Interviewer: The target is a DUF6879 domain-containing protein from Streptomycetaceae, possibly just one domain: MELISGAERNQLFESVERDAFHLELRDDYSVPDEDSPFTSWLRGENVDYSYMAPWTRLVRRVTSEGRTVRRVRVVTEPPSPYIRWEHATTRLNEEAGEDIRWLPRHLLPADAALPVGGNDWWLFDDRLLAVGHFDNDGRVLGSELVEEPETVAACVRLRHRLWAAAVPHRDYRLS

The starting minibinder is: MTASRRLALEARRAGFSARQIVKFMREAKKEVKEHGGTEEAVEYFKKILRDAGIADEVFDDYLAEISE

The predicted pose of the binder on its target:
């Protein structure tokens, strides 16, 4: 299985014409650029968010032209420290133009099939998937490109269900 | 519009798969990094795009962008 890098996955936004949607299924990720900012945040110190700039610059460009970038974050409650961190930073994603919703894991529809297993994925323009592959520690190994029509269609249907069920960030309270 | 976006959109519309586009851009960036973009390599990339109906200027602009 050939995986593309995170930078190569981000290049896919260059050809997006309408929408990019991300499903996030983990309660913890190991993102090296977050190590220092996350540690500062846990200690109640000032947090340097400059690591976000390449991503937020990309998102601002994409969304300023009328295209959408959406996420559903499926999380276990009570939230992990990492999810609390993610929730605290989500305003910055929204300020760049992302539309982010939260879905408690226990509220996933009982009959929801996960077309690409338990992996996270991006869906671009209802035609292309970038399926995230992670090691046991939650570090991304890369993304698998999937264009097979039946799999893409299943992910499109799942997105509609989860997006409708998920709570907009501004309305989602951590316990 | 960035040169990367123009290239990606034209290639998609010309029928290149997402995998083909990623591979093309990977090879072009490798060429610039390792060899500085030799005339032979540039013509190779241009011919691929030209055979699909994509103007040489699209690659020239892209090459300039990734060489910054």
């Amino acid at each position: 299985m050939e995986l593309i890098s995170g930078a190569e996955r981000n290049q896919l936004f260059e050809s997006v014409e309408r929408d990019a949607f991300h499903l996030e299924l983990r309660d913890d990720y190991s993102v090296p650029d977050e190590d220092s900012p996350f540690t500062s945040w846990l200690r109640g110190e000032n947090v340097d968010y400059s690591y976000m700039a390449p991503w937020t610059r990309l998102v601002r460009r994409v969304t300023s032209e009328g295209r959408t970038v959406r996420r559903v974050r499926v999380v276990t409650e009570p939230p992990s420290p990492y999810i609390r961190w993610e929730h605290a930073t989500t305003r910055l994603n929204e300020e760049a133009g992302e539309d982010i919703r939260w879905l408690p894991r226990h509220l996933l529809p009982a009959d929801a099939a996960l077309p690409v297993g338990g992996n996270d994925w991006w869906l671009f323009d209802d035609r292309l998937l970038a399926v995230g592959h992670f090691d046991n520690d939650g570090r991304v190994l890369g993304s698998e490109l999937v264009e097979e029509p039946e799999t893409v269609a299943a992910c499109v249907r799942l997105r509609h269900r989860l997006w409708a069920a998920a709570v907009p960030h501004r309305d989602y309270r951590l316990s | 519009m960035t040169a990367s976006r123009r290239l990606a959109l034209e290639a998609r519309r010309a029928g290149f798969s997402a995998r083909q586009i990623v591979k093309f851009m990977r090879e072009a960036k490798k060429e610039v990094k390792e060899h500085g973009g030799t005339e032979e390599a540039v013509e190779y990339f241009k011919k691929i795009l030209r055979d699909a109906g994509i103007a040489d200027e699209v690659f020239d602009d892209y090459l300039a962008e990734i060489s910054e």

Where does it sit?

Designer: On a largely acidic patch: the target's helix from E8 to S15, loop residues including E2 and E17, and strands carrying R127, L128 and L145. All structures and outcomes here are computed, with nothing measured in a lab.

Interviewer: The first trial is A8L+R12V, in binder helix 1. A8 rests against target E14 and S15; R12 hydrogen-bonds to S15's backbone and pairs with E17 and D125. Tighter or looser?

Designer: Far looser, as predicted, with no reliable placement. Losing arginine's polar contacts or crowding position 8 could be responsible.

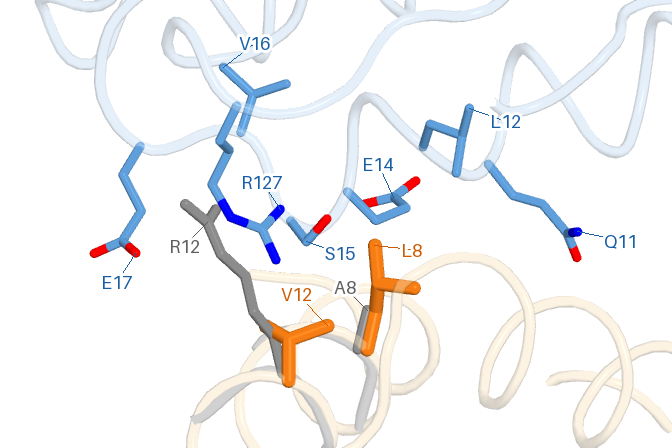
A8L+R12V overlaid on the earlier pose, with old side chains gray, new ones orange, and target residues including E14, S15 and E17 blue. Dashes in these pictures mark polar contacts in a single prediction; the description keeps to bonds found in a majority of the models.

Interviewer: R12D+M25Y replaces that arginine and helix 2's M25, which grazes target Q11. Better affinity?

Designer: No, poorer predicted affinity. The binder shifts, with D12 pairing with target R43 and Y25 meeting P81. The original acidic patch may repel aspartate.

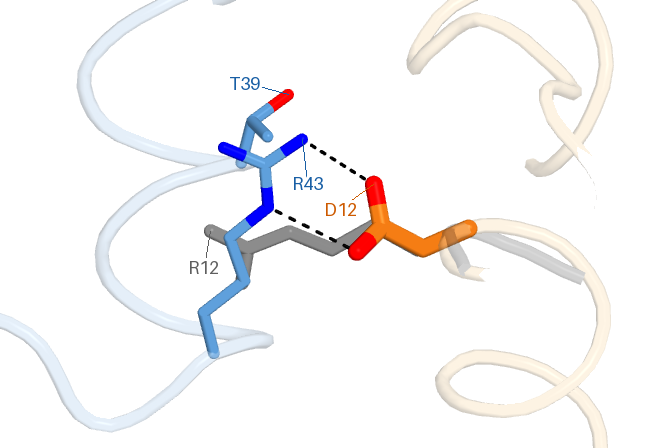
R12D near target T39 and R43, with the old binder overlaid on the new pose.

Interviewer: F16M+E39K changes a binder loop and helix 3, at positions without lasting target contact. What happens to affinity?

Designer: It rises in the prediction, making this the reference, the design later swaps build on. Neither new residue engages the target, so contacts don't explain the gain.

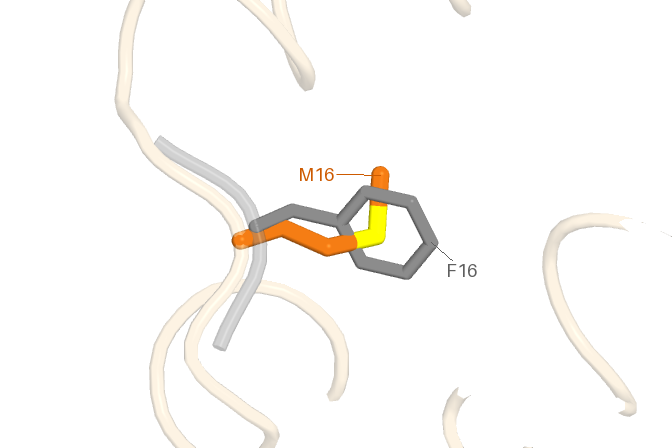
F16M, with no target residue close enough to draw.

Interviewer: In helix 2, R19 lies against target L145 and hydrogen-bonds to its backbone. Does R19Y push affinity up or down?

Designer: Up, by computation, and it joins the reference. Tyrosine keeps those contacts, adds a bond to target E2's backbone, and lies against E2 and I4. Its ring probably covers this surface better.

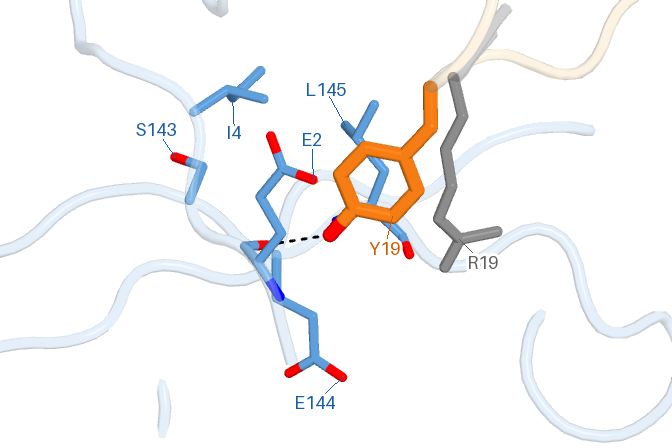
R19Y beside target E2, I4 and L145.

Interviewer: L9H+Y19V replaces that tyrosine and helix 1's L9, which leans on target S15 and E17. Keep or toss?

Designer: Toss; predicted binding worsens greatly, and no dependable pose emerges. Either swap could remove useful packing.

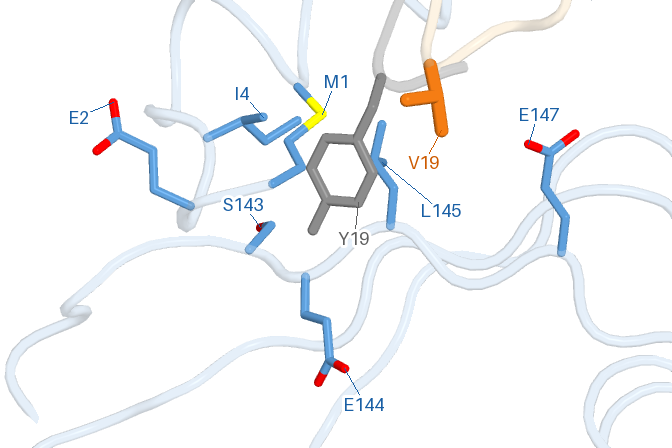
Y19V near target E2, I4 and L145.

Interviewer: Helix 2's R26 forms salt bridges with target E2 and E8. Is R26H tighter or looser?

Designer: Much looser in the model, with placement uncertain. Histidine, shorter and mostly neutral, probably cannot bridge those acids.

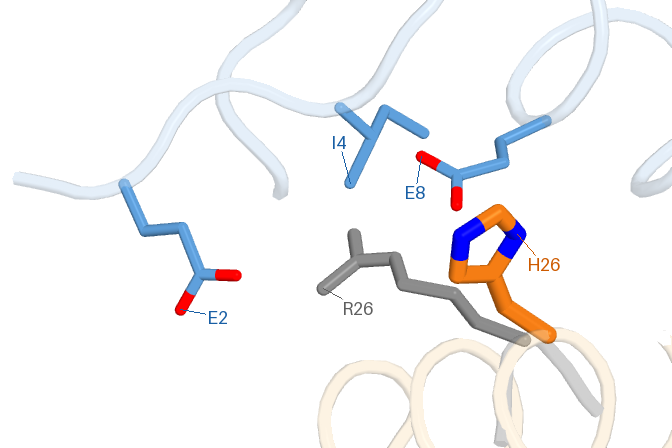
R26H overlaid on the earlier pose, near target E2, I4 and E8.

Interviewer: Y19K+K29V removes the ring beside target I4 and a helix 2 lysine that hydrogen-bonds to target Q11. Does affinity improve?

Designer: No, it is predicted to be far poorer. K19 retains only packing against target L145, and V29 has no lasting contact. Both losses may matter.

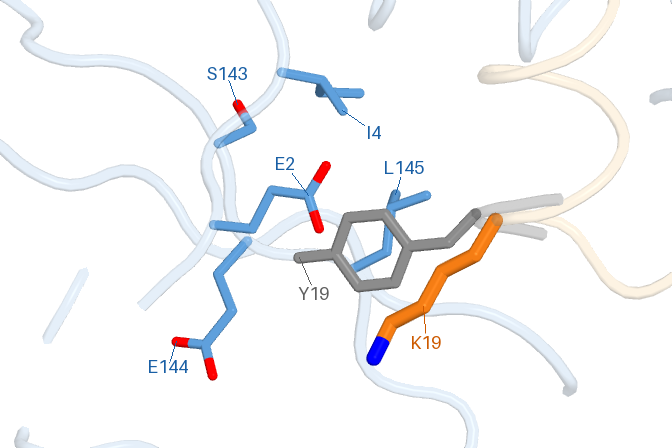
Y19K beside target E2, I4 and L145.

Interviewer: Y19L+M25Q changes the same ring and the methionine grazing target Q11. What does that do?

Designer: Predicted affinity holds about steady, so the reference stays. L19 contacts target E2 and L145, while Q25 brushes Q11. Hydrophobic bulk may substitute for tyrosine's hydrogen bonds, though binder R12 also switches from target E17 to E147.

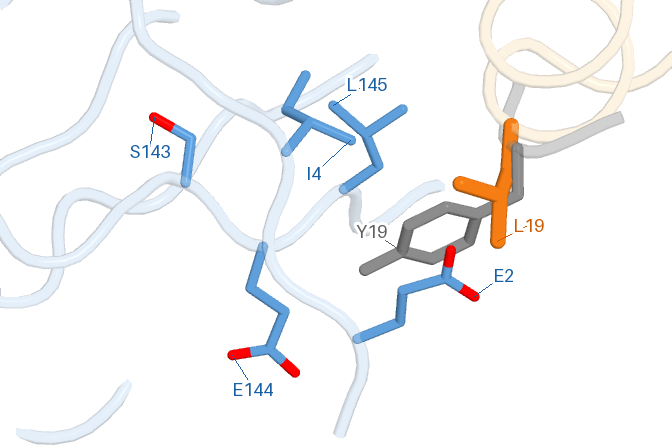
Y19L beside target E2, I4 and L145.

Interviewer: Helix 1's R13 pairs with target E17. Does R13H move affinity up or down?

Designer: Neither, it seems from the prediction, and the reference keeps R13. Histidine hardly reaches E17, suggesting this salt bridge is dispensable.

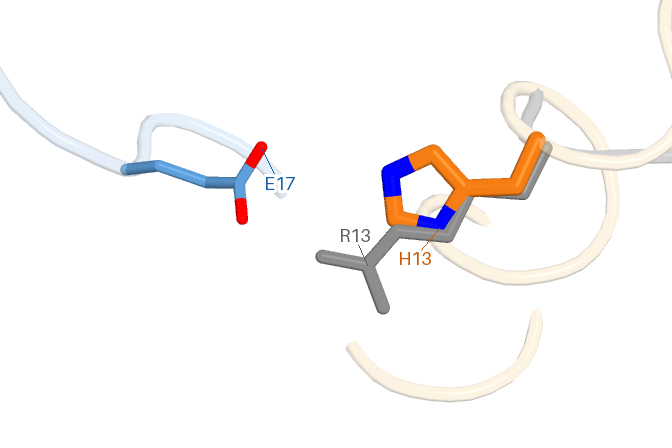
R13H beside target E17.

Interviewer: In A8Q+H35N, the alanine now just brushes target S15, and helix 2's histidine has no regular partner. Keep or toss?

Designer: Keep; predicted binding improves greatly, and both enter the reference. Q8 hydrogen-bonds to target S15 and Q11's backbone, and binder R12 gains a bond to S15. Glutamine's reach and amide probably help, though its effect isn't separated from H35N's.

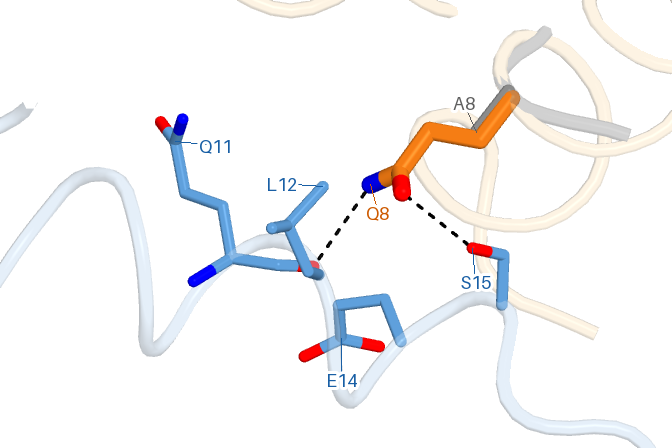
A8Q among target Q11, L12, E14 and S15.

Interviewer: R5M+Q8Y replaces that glutamine and helix 1's R5, which hydrogen-bonds to the backbone of target E14 and V16. Tighter or looser?

Designer: Far looser, computationally, without a trustworthy pose. Methionine cannot donate arginine's hydrogen bonds, and tyrosine may be too bulky here.

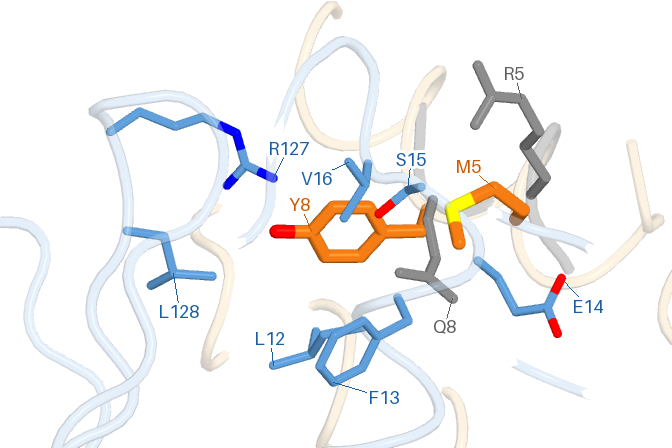
R5M+Q8Y overlaid on the earlier pose, near target E14, S15 and V16.

Interviewer: Does R5H alone, changing that backbone-binding arginine, give better affinity?

Designer: No, modelled affinity is poorer. Histidine keeps the bond to target E14's backbone but loses V16's, and binder T2 and R12 also lose hydrogen bonding. Arginine's length and multiple donors probably span the site better.

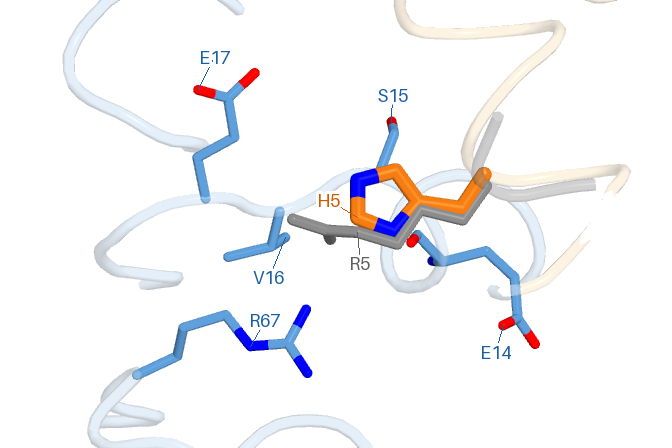
R5H beside target E14, S15 and V16.

Interviewer: What about Q8G+K29L? Both old residues hydrogen-bond to target Q11, and Q8 to S15 too.

Designer: Expected affinity falls sharply. Glycine only skims target S15, and leucine finds no stable partner. Removing polar contacts along the target helix is the likely cost.

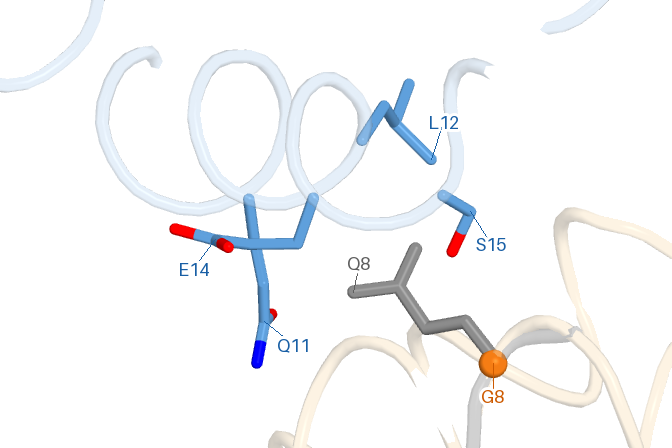
Q8G near target Q11 and S15.

Interviewer: R12E+Y19Q replaces the arginine contacting target S15, E17 and R127, and the tyrosine over E2, I4 and L145. Up or down?

Designer: Far down in predicted affinity. E12 bonds to target S15 and pairs with R127, but the E17 bridge goes, and Q19 touches only L145. The new charge pair apparently cannot offset the losses.

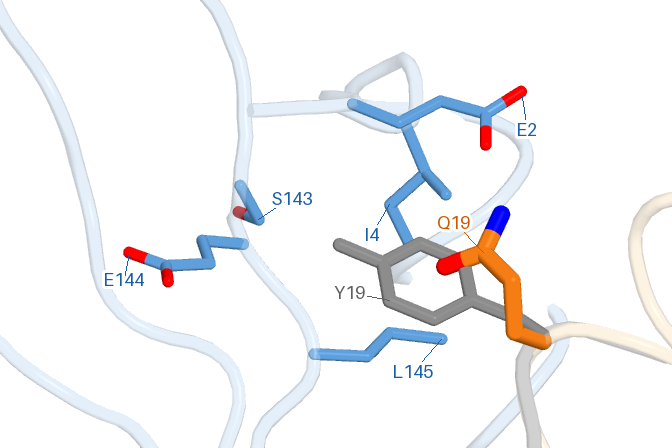
Y19Q beside target E2, I4 and L145.

Interviewer: R5Q+R26H changes the arginines holding the target's E14 and V16 backbone and its E2 and E8 acids. Keep or toss?

Designer: Toss; computed binding is much weaker, with no convincing placement. R26H was already very damaging alone, so R5Q's share is unclear.

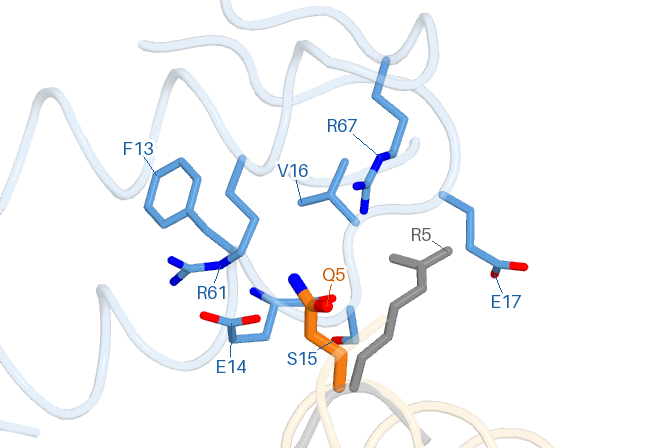
R5Q overlaid on the earlier pose, near target E14, V16 and R67.

Interviewer: R5N+A18K changes R5 again, plus a helix 2 alanine nestled against target L128 and E147. Tighter or looser?

Designer: Predicted to be far looser, and the pose is unresolved. Asparagine may fall short of the target backbone, while lysine may not fit alanine's space.

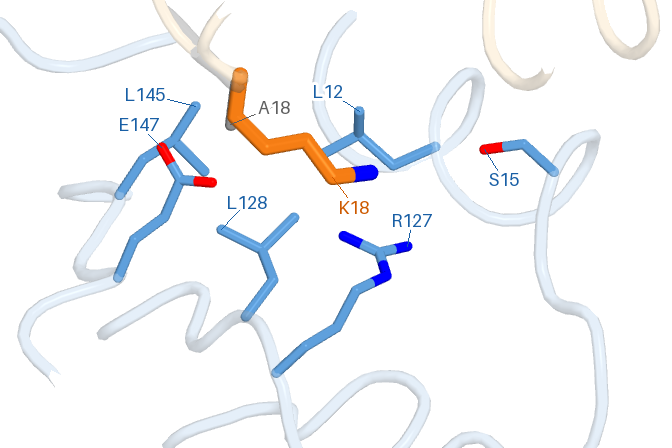
A18K overlaid on the earlier pose, near target L128, L145 and E147.

Interviewer: R12T+Y19D removes the arginine at target S15 and E17 and the ring at I4 and L145. Any better?

Designer: No, much poorer predicted affinity. The binder relocates, T12 just grazing target P81 and D19 grazing R84. Losing anchors on both helices plausibly releases the original site.

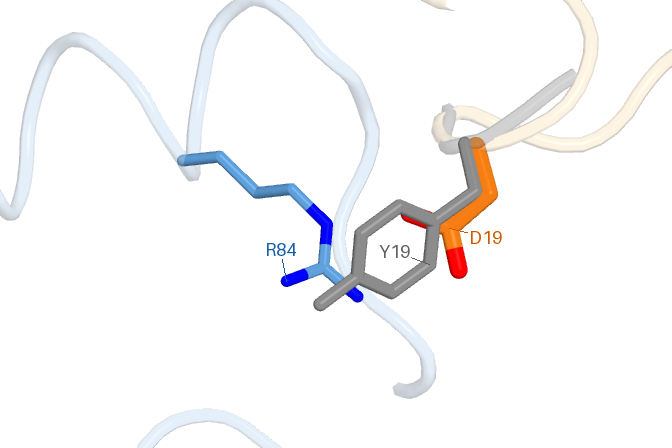
Y19D near target R84, with the old binder overlaid on the new pose.

Interviewer: Binder M25 now rests on target Q11, to which K29 hydrogen-bonds. What does M25F+K29P do?

Designer: It lowers modelled affinity greatly. F25 scarcely meets Q11, P29 loses the bond, and binder Q8 and R12 lose bonds to target S15. Proline may also distort helix 2.

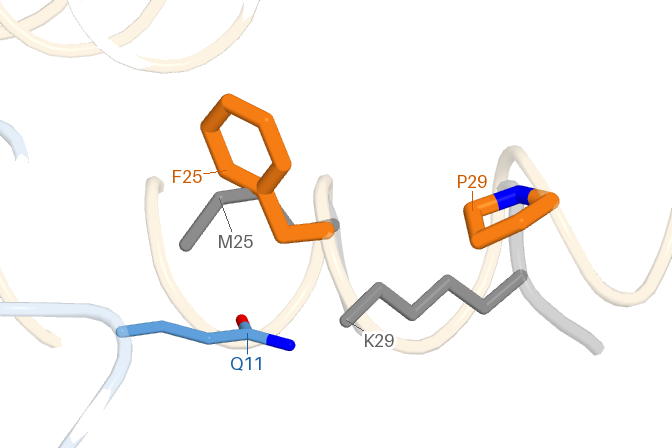
M25F+K29P beside target Q11.

Interviewer: Which design comes out best overall?

Designer: The one carrying A8Q+F16M+R19Y+H35N+E39K, predicted to bind far better than the start, with a confidently modelled interface: MTASRRLQLEARRAGMSAYQIVKFMREAKKEVKENGGTKEAVEYFKKILRDAGIADEVFDDYLAEISE

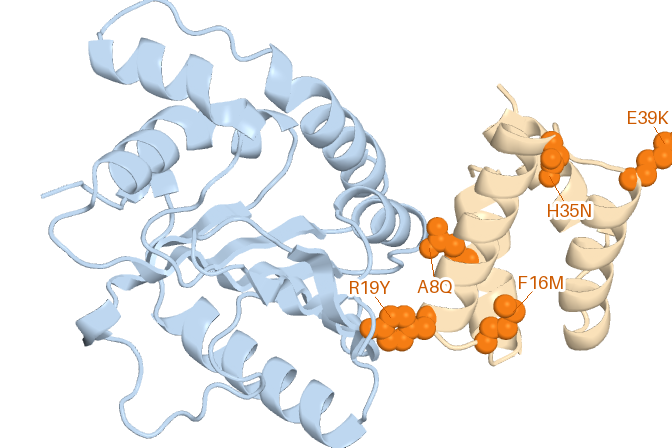
The final complex, with the target pale blue, the binder pale orange, and side chains changed from the start as orange spheres.

Interviewer: So what does this target want from a binder?

Designer: On helix 1, the predictions favor long hydrogen-bonding side chains: arginine at 5 for the backbone of target E14 and V16, glutamine at 8 for Q11 and S15, and arginine at 12 for S15 and E17. Binder position 13 tolerates histidine.

On helix 2, they favor tyrosine at 19 against target E2, I4 and L145, with leucine a possible substitute, and arginine at 26 for E2 and E8. A small residue at 18 and lysine at 29, reaching target Q11, also appear preferred. Single swaps support the choices at 5, 19 and 26; the other preferences rest on paired swaps.

The predictions argue against shortening the arginines at 5, 12 and 26, putting acids at 12 or 19, crowding 8 or 18, and leaving 29 without a hydrogen-bond donor.